Target, an iron-sulfur cluster assembly accessory protein from bacteria (the sequence may be one domain of it): MNITLTDDAATRLRTLLENEGEDACIRIRETKIGAACKARIVLVLSIDEREDEDVEEEAGALPFVINSDLVDQYGEAFSVSLDGMKVPVVVAEG

Starting nanobody, with both chains numbered sequentially from their first residue: QVQLQESGGGLVQAGGSLRLSCAASGNTSRIFAVGWYRQAPGKERELVASITSYGITNYADSVKGRFTISRDNAKNTVYLQMNSLKPEDTAVYYCAATLDFTSPLLLGNEELYDYWGQGTQVTVSS

Co-folded model of the target and the binder:
């Protein structure tokens, strides 16, 4: 897995993890947005803990985790940045 | 790992006010956003207001200027102050939380919220 992480996103995520225990990680996961036949799947970030089937990668001294099934589905390359509202966001590159 | 409990509902006359509370417990530091939803009889559940951990708020058009969402981090509680209540505001009100970092513009999507309270009834009589 390969994480491309912007400096501003790294700073923001590091600050968010300062309020957490050392077990906390940045999780990439799927969530569904929209209803029924208009629903779409997007990738999001959250603070979570490691799980047995995770792939782990360090970027910017931050621990990132993703379920191995998602690496199989989306590839190994991800970009992490801030959006216009300073919200951490993730996009699959592969 | 997060539990939510609503309180503050009840019966009030039109023009009155109520303050709803959503108390959170568990891993509350990981909550990114809290939303208040409501569901009137025979209608779909709709977002009323949301607030992010950054303090960004959004409101449904039908409640703008009358309702205010706020949070008290020391108490792990989010409030919905409801003023100038109308009979159309009668519904069960639910609080919901997501841990996912998401644009505030997308917080109206119910699927984002993994944690829900059981609801509190608000009845506005004419």
């Amino acid at each position: 897995m390969n994480i491309t992480l912007t400096d501003d996103a790294a700073t923001r995520l590091r600050t968010l993890l300062e309020n957490e225990g050392e077990d906390a990680c940045i999780r990439i996961r799927e969530t569904k947005i929209g209803a029924a036949c208009k629903a779409r799947i997007v990738l999001v970030l959250s603070i979570d803990e490691r799980e047995d089937e995770d792939v782990e990668e360090e970027a910017g001294a931050l621990p990132f985790v993703i379920n191995s099934d998602l690496v199989d589905q989306y590839g190994e390359a991800f970009s992490v940045s801030l959006d216009g509202m300073k919200v951490p966001v993730v996009v699959a590159e592969g | 790992q997060v539990q939510l409990q609503e309180s503050g509902g009840g019966l009030v006359q039109a023009g009155g006010s109520l303050r709803l509370s959503c108390a959170a417990s568990g891993n509350t530091s990981r909550i990114f956003a809290v939303g208040w939803y409501r569901q009137a009889p025979g209608k779909e559940r709709e977002l009323v207001a949301s607030i992010t951990s950054y303090g960004i708020t959004n409101y449904a058009d039908s409640v703008k200027g009358r309702f205010t969402i706020s949070r008290d981090n020391a108490k792990n509680t989010v409030y919905l102050q409801m003023n100038s209540l109308k009979p159309e505001d009668t519904a069960v009100y639910y609080c919901a939380a997501t841990l996912d970092f998401t644009s505030p513009l997308l917080l109206g999507n119910e699927e984002l919220y993994d944690y829900w309270g059981q609801g509190t009834q608000v009845t506005v009589s004419s």

The structures and the binding effects described here were all computed; no experiment has tested them.

### Step 1: aspartate 100 to leucine

Against the current lead, here the starting nanobody, the mutation of aspartate 100 to leucine was predicted to tie on binding. Residue 100 lies in CDR3. As aspartate, it formed a salt bridge with the target's Arg29 and packed against the target's Val44, both on strands. Leucine gave up the salt bridge but still lay against Arg29 and Val44, and it added contact with the target's Thr31. The likely reading is that the lost charge pairing was offset by better nonpolar contact. The current lead was unchanged, with Asp100 in place.

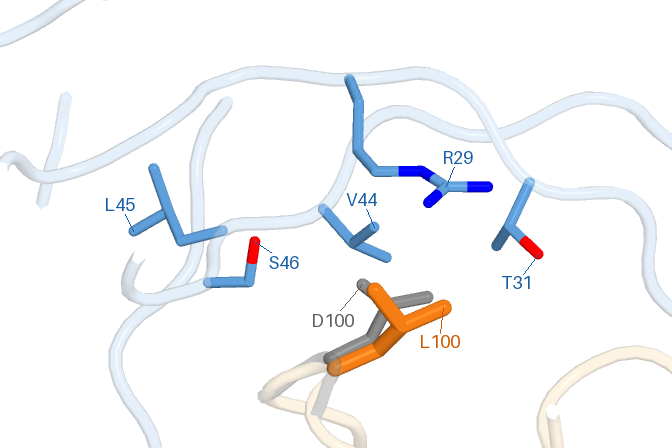
Close-up of aspartate 100 to leucine, with the old side chain in gray, the new one in orange and target residues, including Arg29, Thr31 and Val44, in blue. Each close-up shows one of several predicted models, with close polar atoms joined by dashes; the description keeps to bonds found in a majority of the models.

### Step 2: glycine 108 to aspartate

The thing to know about glycine 108 to aspartate is that it was predicted to leave the strength of the interaction about where it was. This CDR3 position had no steady contact with the target as glycine, and it gained none as aspartate. The one recorded shift was elsewhere: the binder's Tyr54, in CDR2, no longer packed against the target's Val87. A side chain that does not reach the target would be expected to have little direct effect, which fits the result. The mutation was not carried forward.

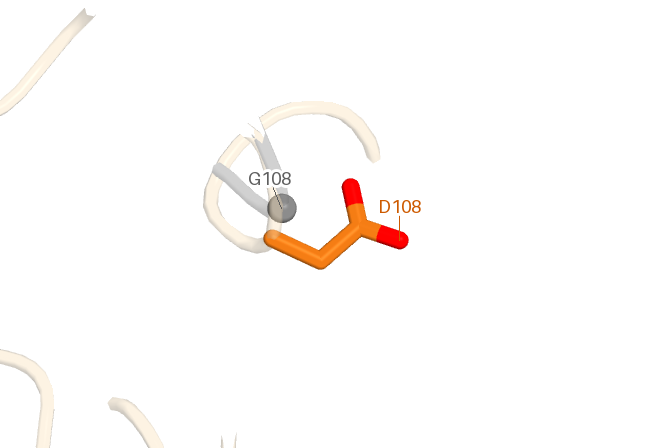
Close-up of glycine 108 to aspartate, where no target residue is close enough to be drawn.

### Step 3: tyrosine 113 to asparagine

On the matter of tyrosine 113 to asparagine, binding was predicted to improve. Residue 113 sits near the end of CDR3 and had no steady target contact either before or after the change. The differences appeared at other binder residues. Phe32 in CDR1 and Tyr54 in CDR2 both came to pack against the target's Leu16, on a helix, and Ile56 in CDR2 reached the target's Met85, in a loop. In exchange, Tyr54 lost its contact with the target's Val87, Glu111 lost its packing on Lys32, and Asp114 lost its salt bridge with Arg29.

The effect therefore seems to have been indirect, with added nonpolar contact perhaps outweighing the lost charged contacts. How residue 113 brought this about is not shown by the contacts. The design with Asn113 became the current lead.

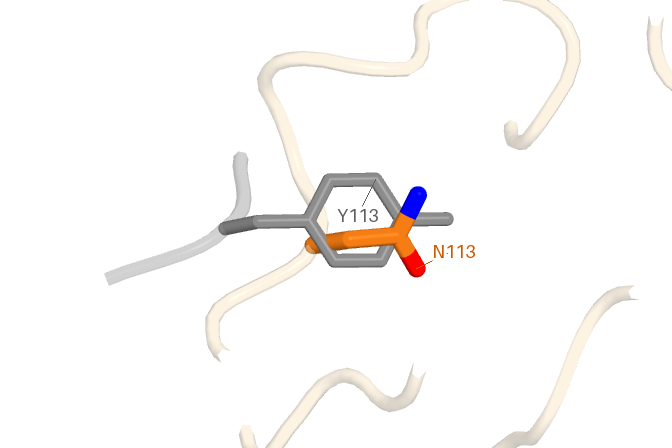
Close-up of tyrosine 113 to asparagine, where no target residue is close enough to be drawn.

### Step 4: phenylalanine 101 to tyrosine

Binding with phenylalanine 101 to tyrosine was predicted to worsen by a large margin. In the current lead, Phe101 of CDR3 was buried among the target's Leu13, Leu16, Leu45, Ser46, Ile47 and Pro88, a mostly nonpolar group drawn from a helix and neighboring strands. Its backbone also hydrogen-bonded to the backbone of Leu45. With tyrosine, the model did not place the binder reliably enough for new contacts to be read. Tyrosine is phenylalanine with one added polar hydroxyl, and this crowded, greasy site probably had little room for it. Phe101 was kept.

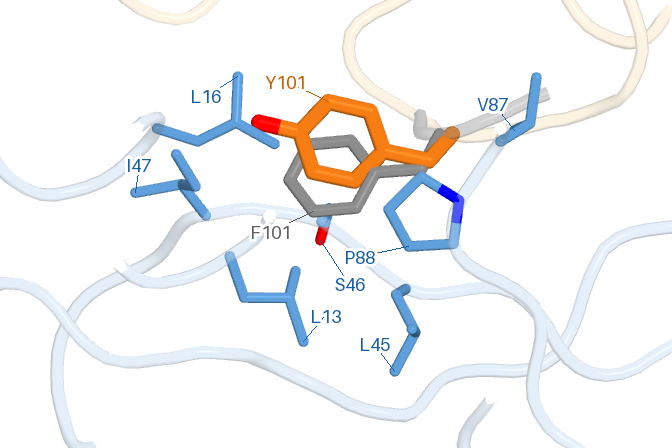
Close-up of phenylalanine 101 to tyrosine, with target residues including Leu13, Leu16, Leu45, Ile47 and Pro88.

### Step 5: aspartate 100 to tyrosine

For this binder, aspartate 100 to tyrosine was predicted to hinder binding. In the current lead, Asp100 still held its salt bridge with the target's Arg29 and its contact with Val44. Tyrosine touched the same two target residues but could not replace the salt bridge, since it carries no negative charge at ordinary pH. That loss may account for part of the result, although leucine lacked the charge too and had tied in the starting design. Asp100 stayed in the current lead.

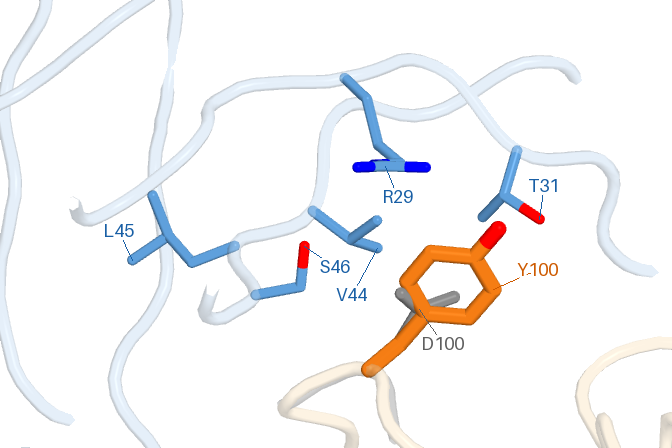
Close-up of aspartate 100 to tyrosine, with target residues including Arg29, Thr31 and Val44.

### Step 6: leucine 112 to tyrosine

Against the current lead, leucine 112 to tyrosine was predicted to lose heavily on binding. Leu112, in the later part of CDR3, packed against the target's Ile33, a strand residue. Tyrosine packed against Ile33 as well, so the listed contact did not change and does not explain so large a drop. Tyrosine is bulkier than leucine and carries a polar hydroxyl, so a poor fit is possible, but that remains a guess. Leu112 was retained.

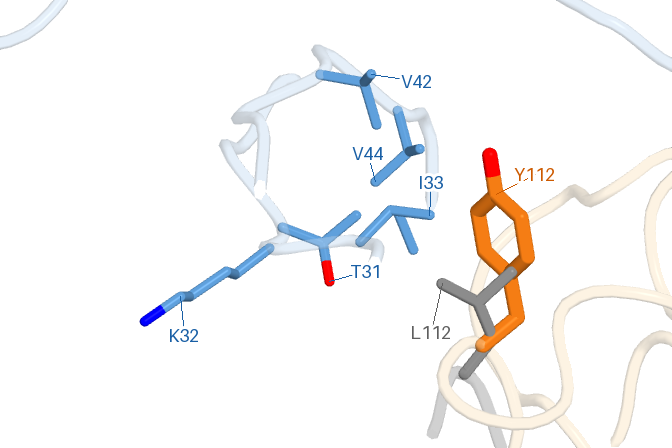
Close-up of leucine 112 to tyrosine, with target residues including Ile33, Lys32 and Val42.

### Step 7: phenylalanine 32 to leucine

The thing to know about phenylalanine 32 to leucine is that it was predicted to weaken the interaction with the target severely. Phe32, in CDR1, packed against the target's Leu16 and Val87, so its ring bridged a helix and a strand. With leucine, no dependable placement emerged, and the replacement contacts cannot be described. Leucine is also nonpolar, so greasiness alone was evidently not enough; the larger, flat aromatic ring was probably needed to fill the space. Phe32 remained.

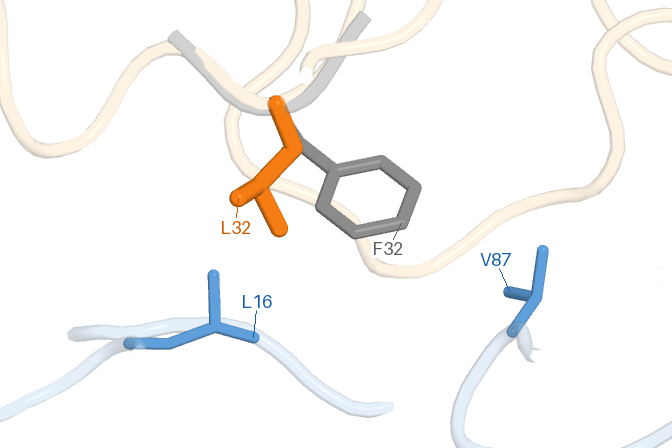
Close-up of phenylalanine 32 to leucine, with the target's Leu16 and Val87.

### Step 8: tyrosine 54 to glutamate

On the matter of tyrosine 54 to glutamate, binding was predicted to suffer. Tyr54, in CDR2, packed against the target's Arg12, Leu16 and Lys86, and its side chain hydrogen-bonded to the backbone of Lys86. Glutamate formed a salt bridge with Arg12, a sensible pairing of opposite charges, but its contacts with Leu16 and Lys86 were gone. One new charge pairing apparently did not make up for the broad contact of the aromatic side chain. Tyr54 was kept.

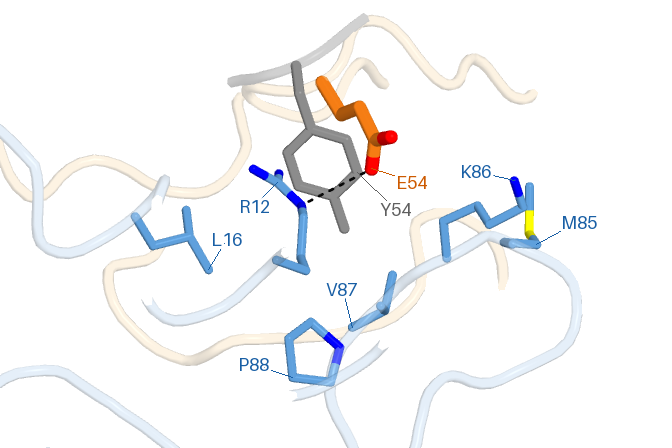
Close-up of tyrosine 54 to glutamate, with target residues including Arg12, Leu16 and Lys86.

### Step 9: isoleucine 56 to serine

Binding with isoleucine 56 to serine was predicted to worsen. Ile56, also in CDR2, packed against the target's Met85, a contact that had appeared when Asn113 was introduced. Serine instead used its side chain to hydrogen-bond to the backbone of Met85. The position still touched the same target residue, but through a small polar group rather than a greasy one, and nonpolar packing appears to suit Met85 better here. Ile56 stayed.

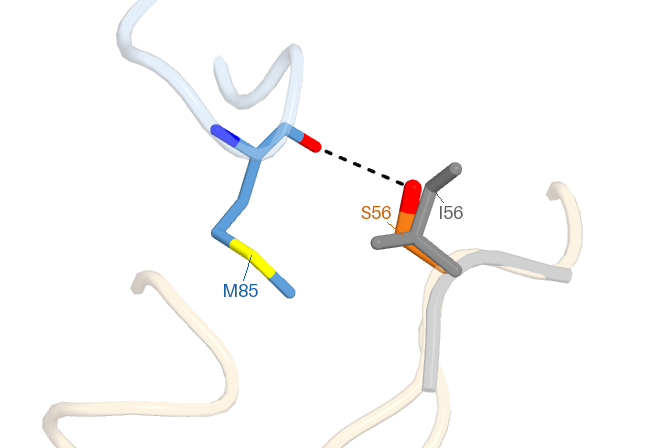
Close-up of isoleucine 56 to serine, with the target's Met85.

### Step 10: phenylalanine 101 to tryptophan

For this binder, phenylalanine 101 to tryptophan was predicted to hinder binding greatly. The starting point was the same buried Phe101, surrounded by the target's Leu13, Leu16, Leu45, Ser46, Ile47 and Pro88. As with tyrosine, the modelled placement was too uncertain for the new contacts to be read. Tryptophan keeps the aromatic character but is considerably larger. Since both replacements were bigger than phenylalanine, the simplest inference is that the site is already full. Phe101 was again retained.

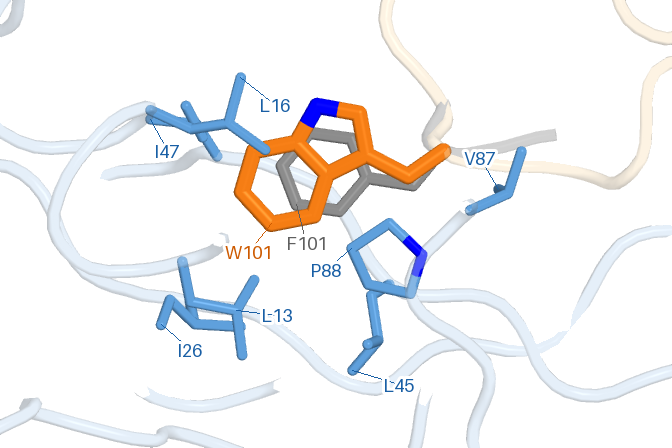
Close-up of phenylalanine 101 to tryptophan, with target residues including Leu13, Leu16, Leu45, Ile47 and Pro88.

### Step 11: serine 103 to threonine

Against the current lead, serine 103 to threonine was predicted to lose on binding, and by a wide margin. Ser103, in CDR3, made only glancing contact with the target's Asp83, Met85 and Val87. Threonine looked better locally, with a hydrogen bond to Asp83 and packing on Met85. Elsewhere, however, the binder's Arg30 lost its packing on the target's Glu20, and the binder's Leu105 lost its contact with Met85. Those losses may have contributed, but they seem modest beside the size of the drop, which the contacts do not fully explain. Ser103 was kept.

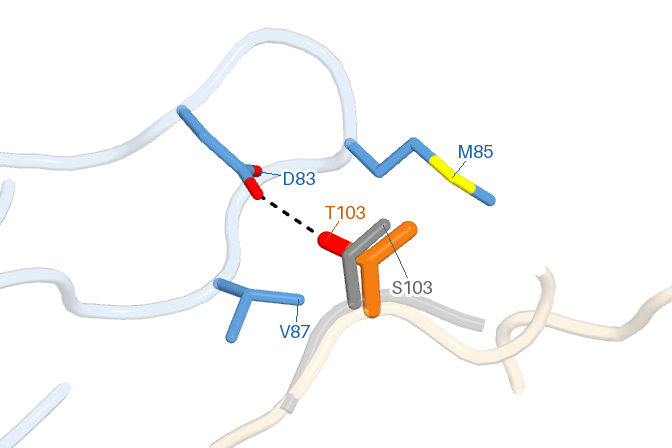
Close-up of serine 103 to threonine, with the target's Asp83, Met85 and Val87.

### Step 12: aspartate 100 to leucine, with asparagine 113 present

The thing to know about aspartate 100 to leucine in this background is that it was predicted to strengthen the interaction with the target. Asp100 had paired with the target's Arg29 and packed on Val44. Leucine gave up Arg29 and packed on Thr31 and Val44. A medium-sized nonpolar side chain plausibly suits Val44, whereas the larger tyrosine had fared worse at the same position.

The same mutation had only tied in the starting design, which carried Tyr113. The benefit therefore seems to depend on the background, for reasons the contacts do not settle. The design with both Leu100 and Asn113 became the current lead.

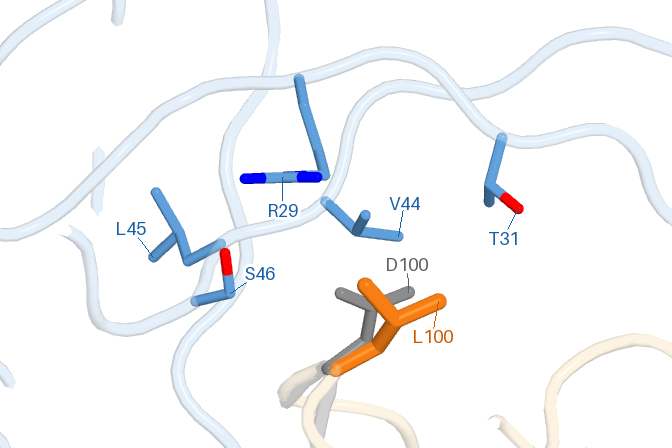
Close-up of aspartate 100 to leucine in the Asn113 background, with target residues including Arg29, Thr31 and Val44.

### Step 13: leucine 105 to glycine

On the matter of leucine 105 to glycine, binding was predicted to be essentially unaffected. Leu105, in CDR3, packed against the target's Met85. Glycine has no side chain to do so, and the contact disappeared. Met85 was also touched by the binder's Ile56 and Pro104, so the contribution of Leu105 may have been largely redundant. With no clear gain, the current lead kept Leu105.

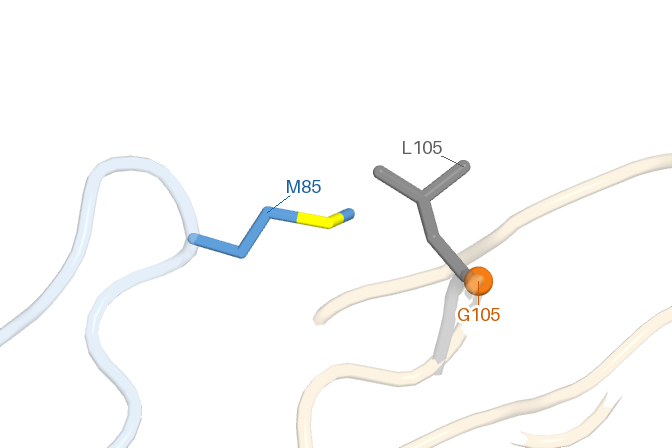
Close-up of leucine 105 to glycine, with the target's Met85.

### Step 14: tyrosine 54 to tryptophan

Binding with tyrosine 54 to tryptophan was predicted to worsen. Tryptophan kept the packing on the target's Arg12 and Leu16 and added Val87, but it lost both the packing on Lys86 and the hydrogen bond to that residue's backbone. Glutamate had lost the same Lys86 contacts at this position. The two results together suggest that tyrosine's combination of ring and hydroxyl matters here. Tyr54 was retained.

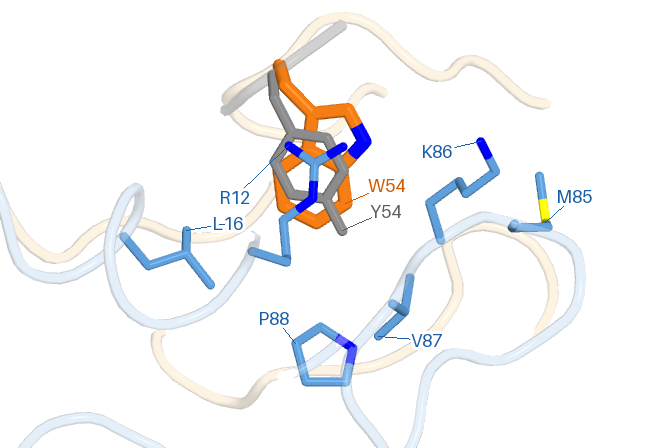
Close-up of tyrosine 54 to tryptophan, with target residues including Arg12, Leu16, Lys86 and Val87.

### Step 15: phenylalanine 32 to asparagine

For this binder, phenylalanine 32 to asparagine was predicted to hinder binding by a large margin. Phe32 packed on the target's Leu16 and Val87, and asparagine is both smaller and polar, a poor match for two nonpolar neighbors. As with leucine, no trustworthy placement was obtained, so its contacts remain unknown. Phe32 stayed in the current lead.

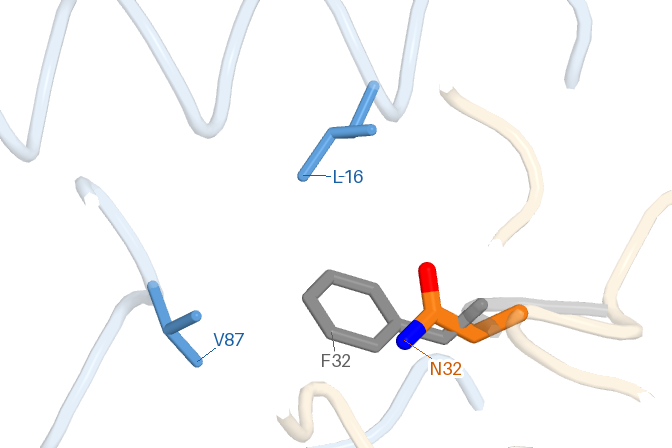
Close-up of phenylalanine 32 to asparagine, with the target's Leu16 and Val87.

### Step 16: proline 104 to arginine

Against the current lead, proline 104 to arginine was predicted to tie on binding. Pro104, in CDR3, packed on the target's Met85. Arginine instead packed on Ile33 and Val42, with its positive charge close to that of the target's Arg40. The binder's Ile56 and Leu105 lost their contacts with Met85, while Ser103 gained a hydrogen bond to Asp83 and packing on Met85 and Val87. These gains and losses, including the unfavorable closeness of like charges, may roughly have cancelled. Pro104 was kept.

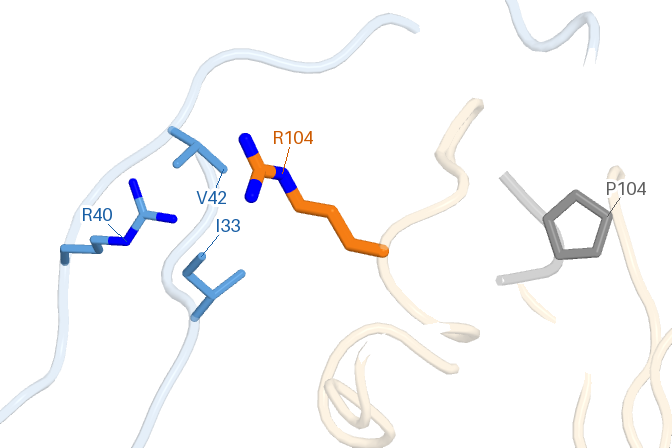
Close-up of proline 104 to arginine, with the old binder laid onto the new pose and the target's Ile33, Arg40 and Val42 shown.

### Final design

The best design overall was the one reached at step 12, which carries tyrosine 113 to asparagine and aspartate 100 to leucine. It was predicted to bind far better than the starting nanobody, and its modelled interface was confident.

Final nanobody: QVQLQESGGGLVQAGGSLRLSCAASGNTSRIFAVGWYRQAPGKERELVASITSYGITNYADSVKGRFTISRDNAKNTVYLQMNSLKPEDTAVYYCAATLLFTSPLLLGNEELNDYWGQGTQVTVSS

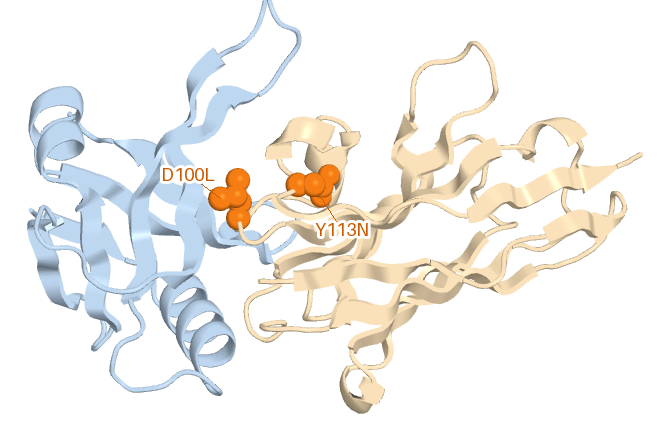
The whole final complex, with the target in pale blue, the binder in pale orange and the side chains that differ from the start, Leu100 and Asn113, as orange spheres.

### What this target wants from a binder

The predictions favor a nonpolar, aromatic core. Position 101 should be phenylalanine, set among the target's Leu13, Leu16, Leu45, Ile47 and Pro88; both larger aromatics tried there were predicted to do much worse. Position 32 also calls for phenylalanine, against Leu16 and Val87, since neither a smaller nonpolar residue nor a polar one held up. Position 54 favors tyrosine, which packs on Arg12 and Leu16 and hydrogen-bonds to the backbone of Lys86.

Around this core, medium-sized nonpolar side chains did best. Leucine is favored at 112, beside Ile33, and isoleucine at 56, beside Met85. Leucine is also favored at 100, beside Thr31 and Val44, but a clear gain was predicted only with Asn113 present. Asn113 itself appears to help without touching the target, so its benefit is best treated as indirect.

Positions 104, 105 and 108 look tolerant of the single changes tried. Position 103 does not, despite its slight contact with the target. In the final model, Arg30 forms salt bridges with the target's Glu20 and Glu49, and Asn109 and Glu111 hydrogen-bond to the backbone of Gly34. None of these three was mutated, so their importance is untested.

The predictions advise against adding bulk at 101 or 112, removing the aromatic ring at 32 or 54, and trading nonpolar packing for a single polar contact at 54 or 56.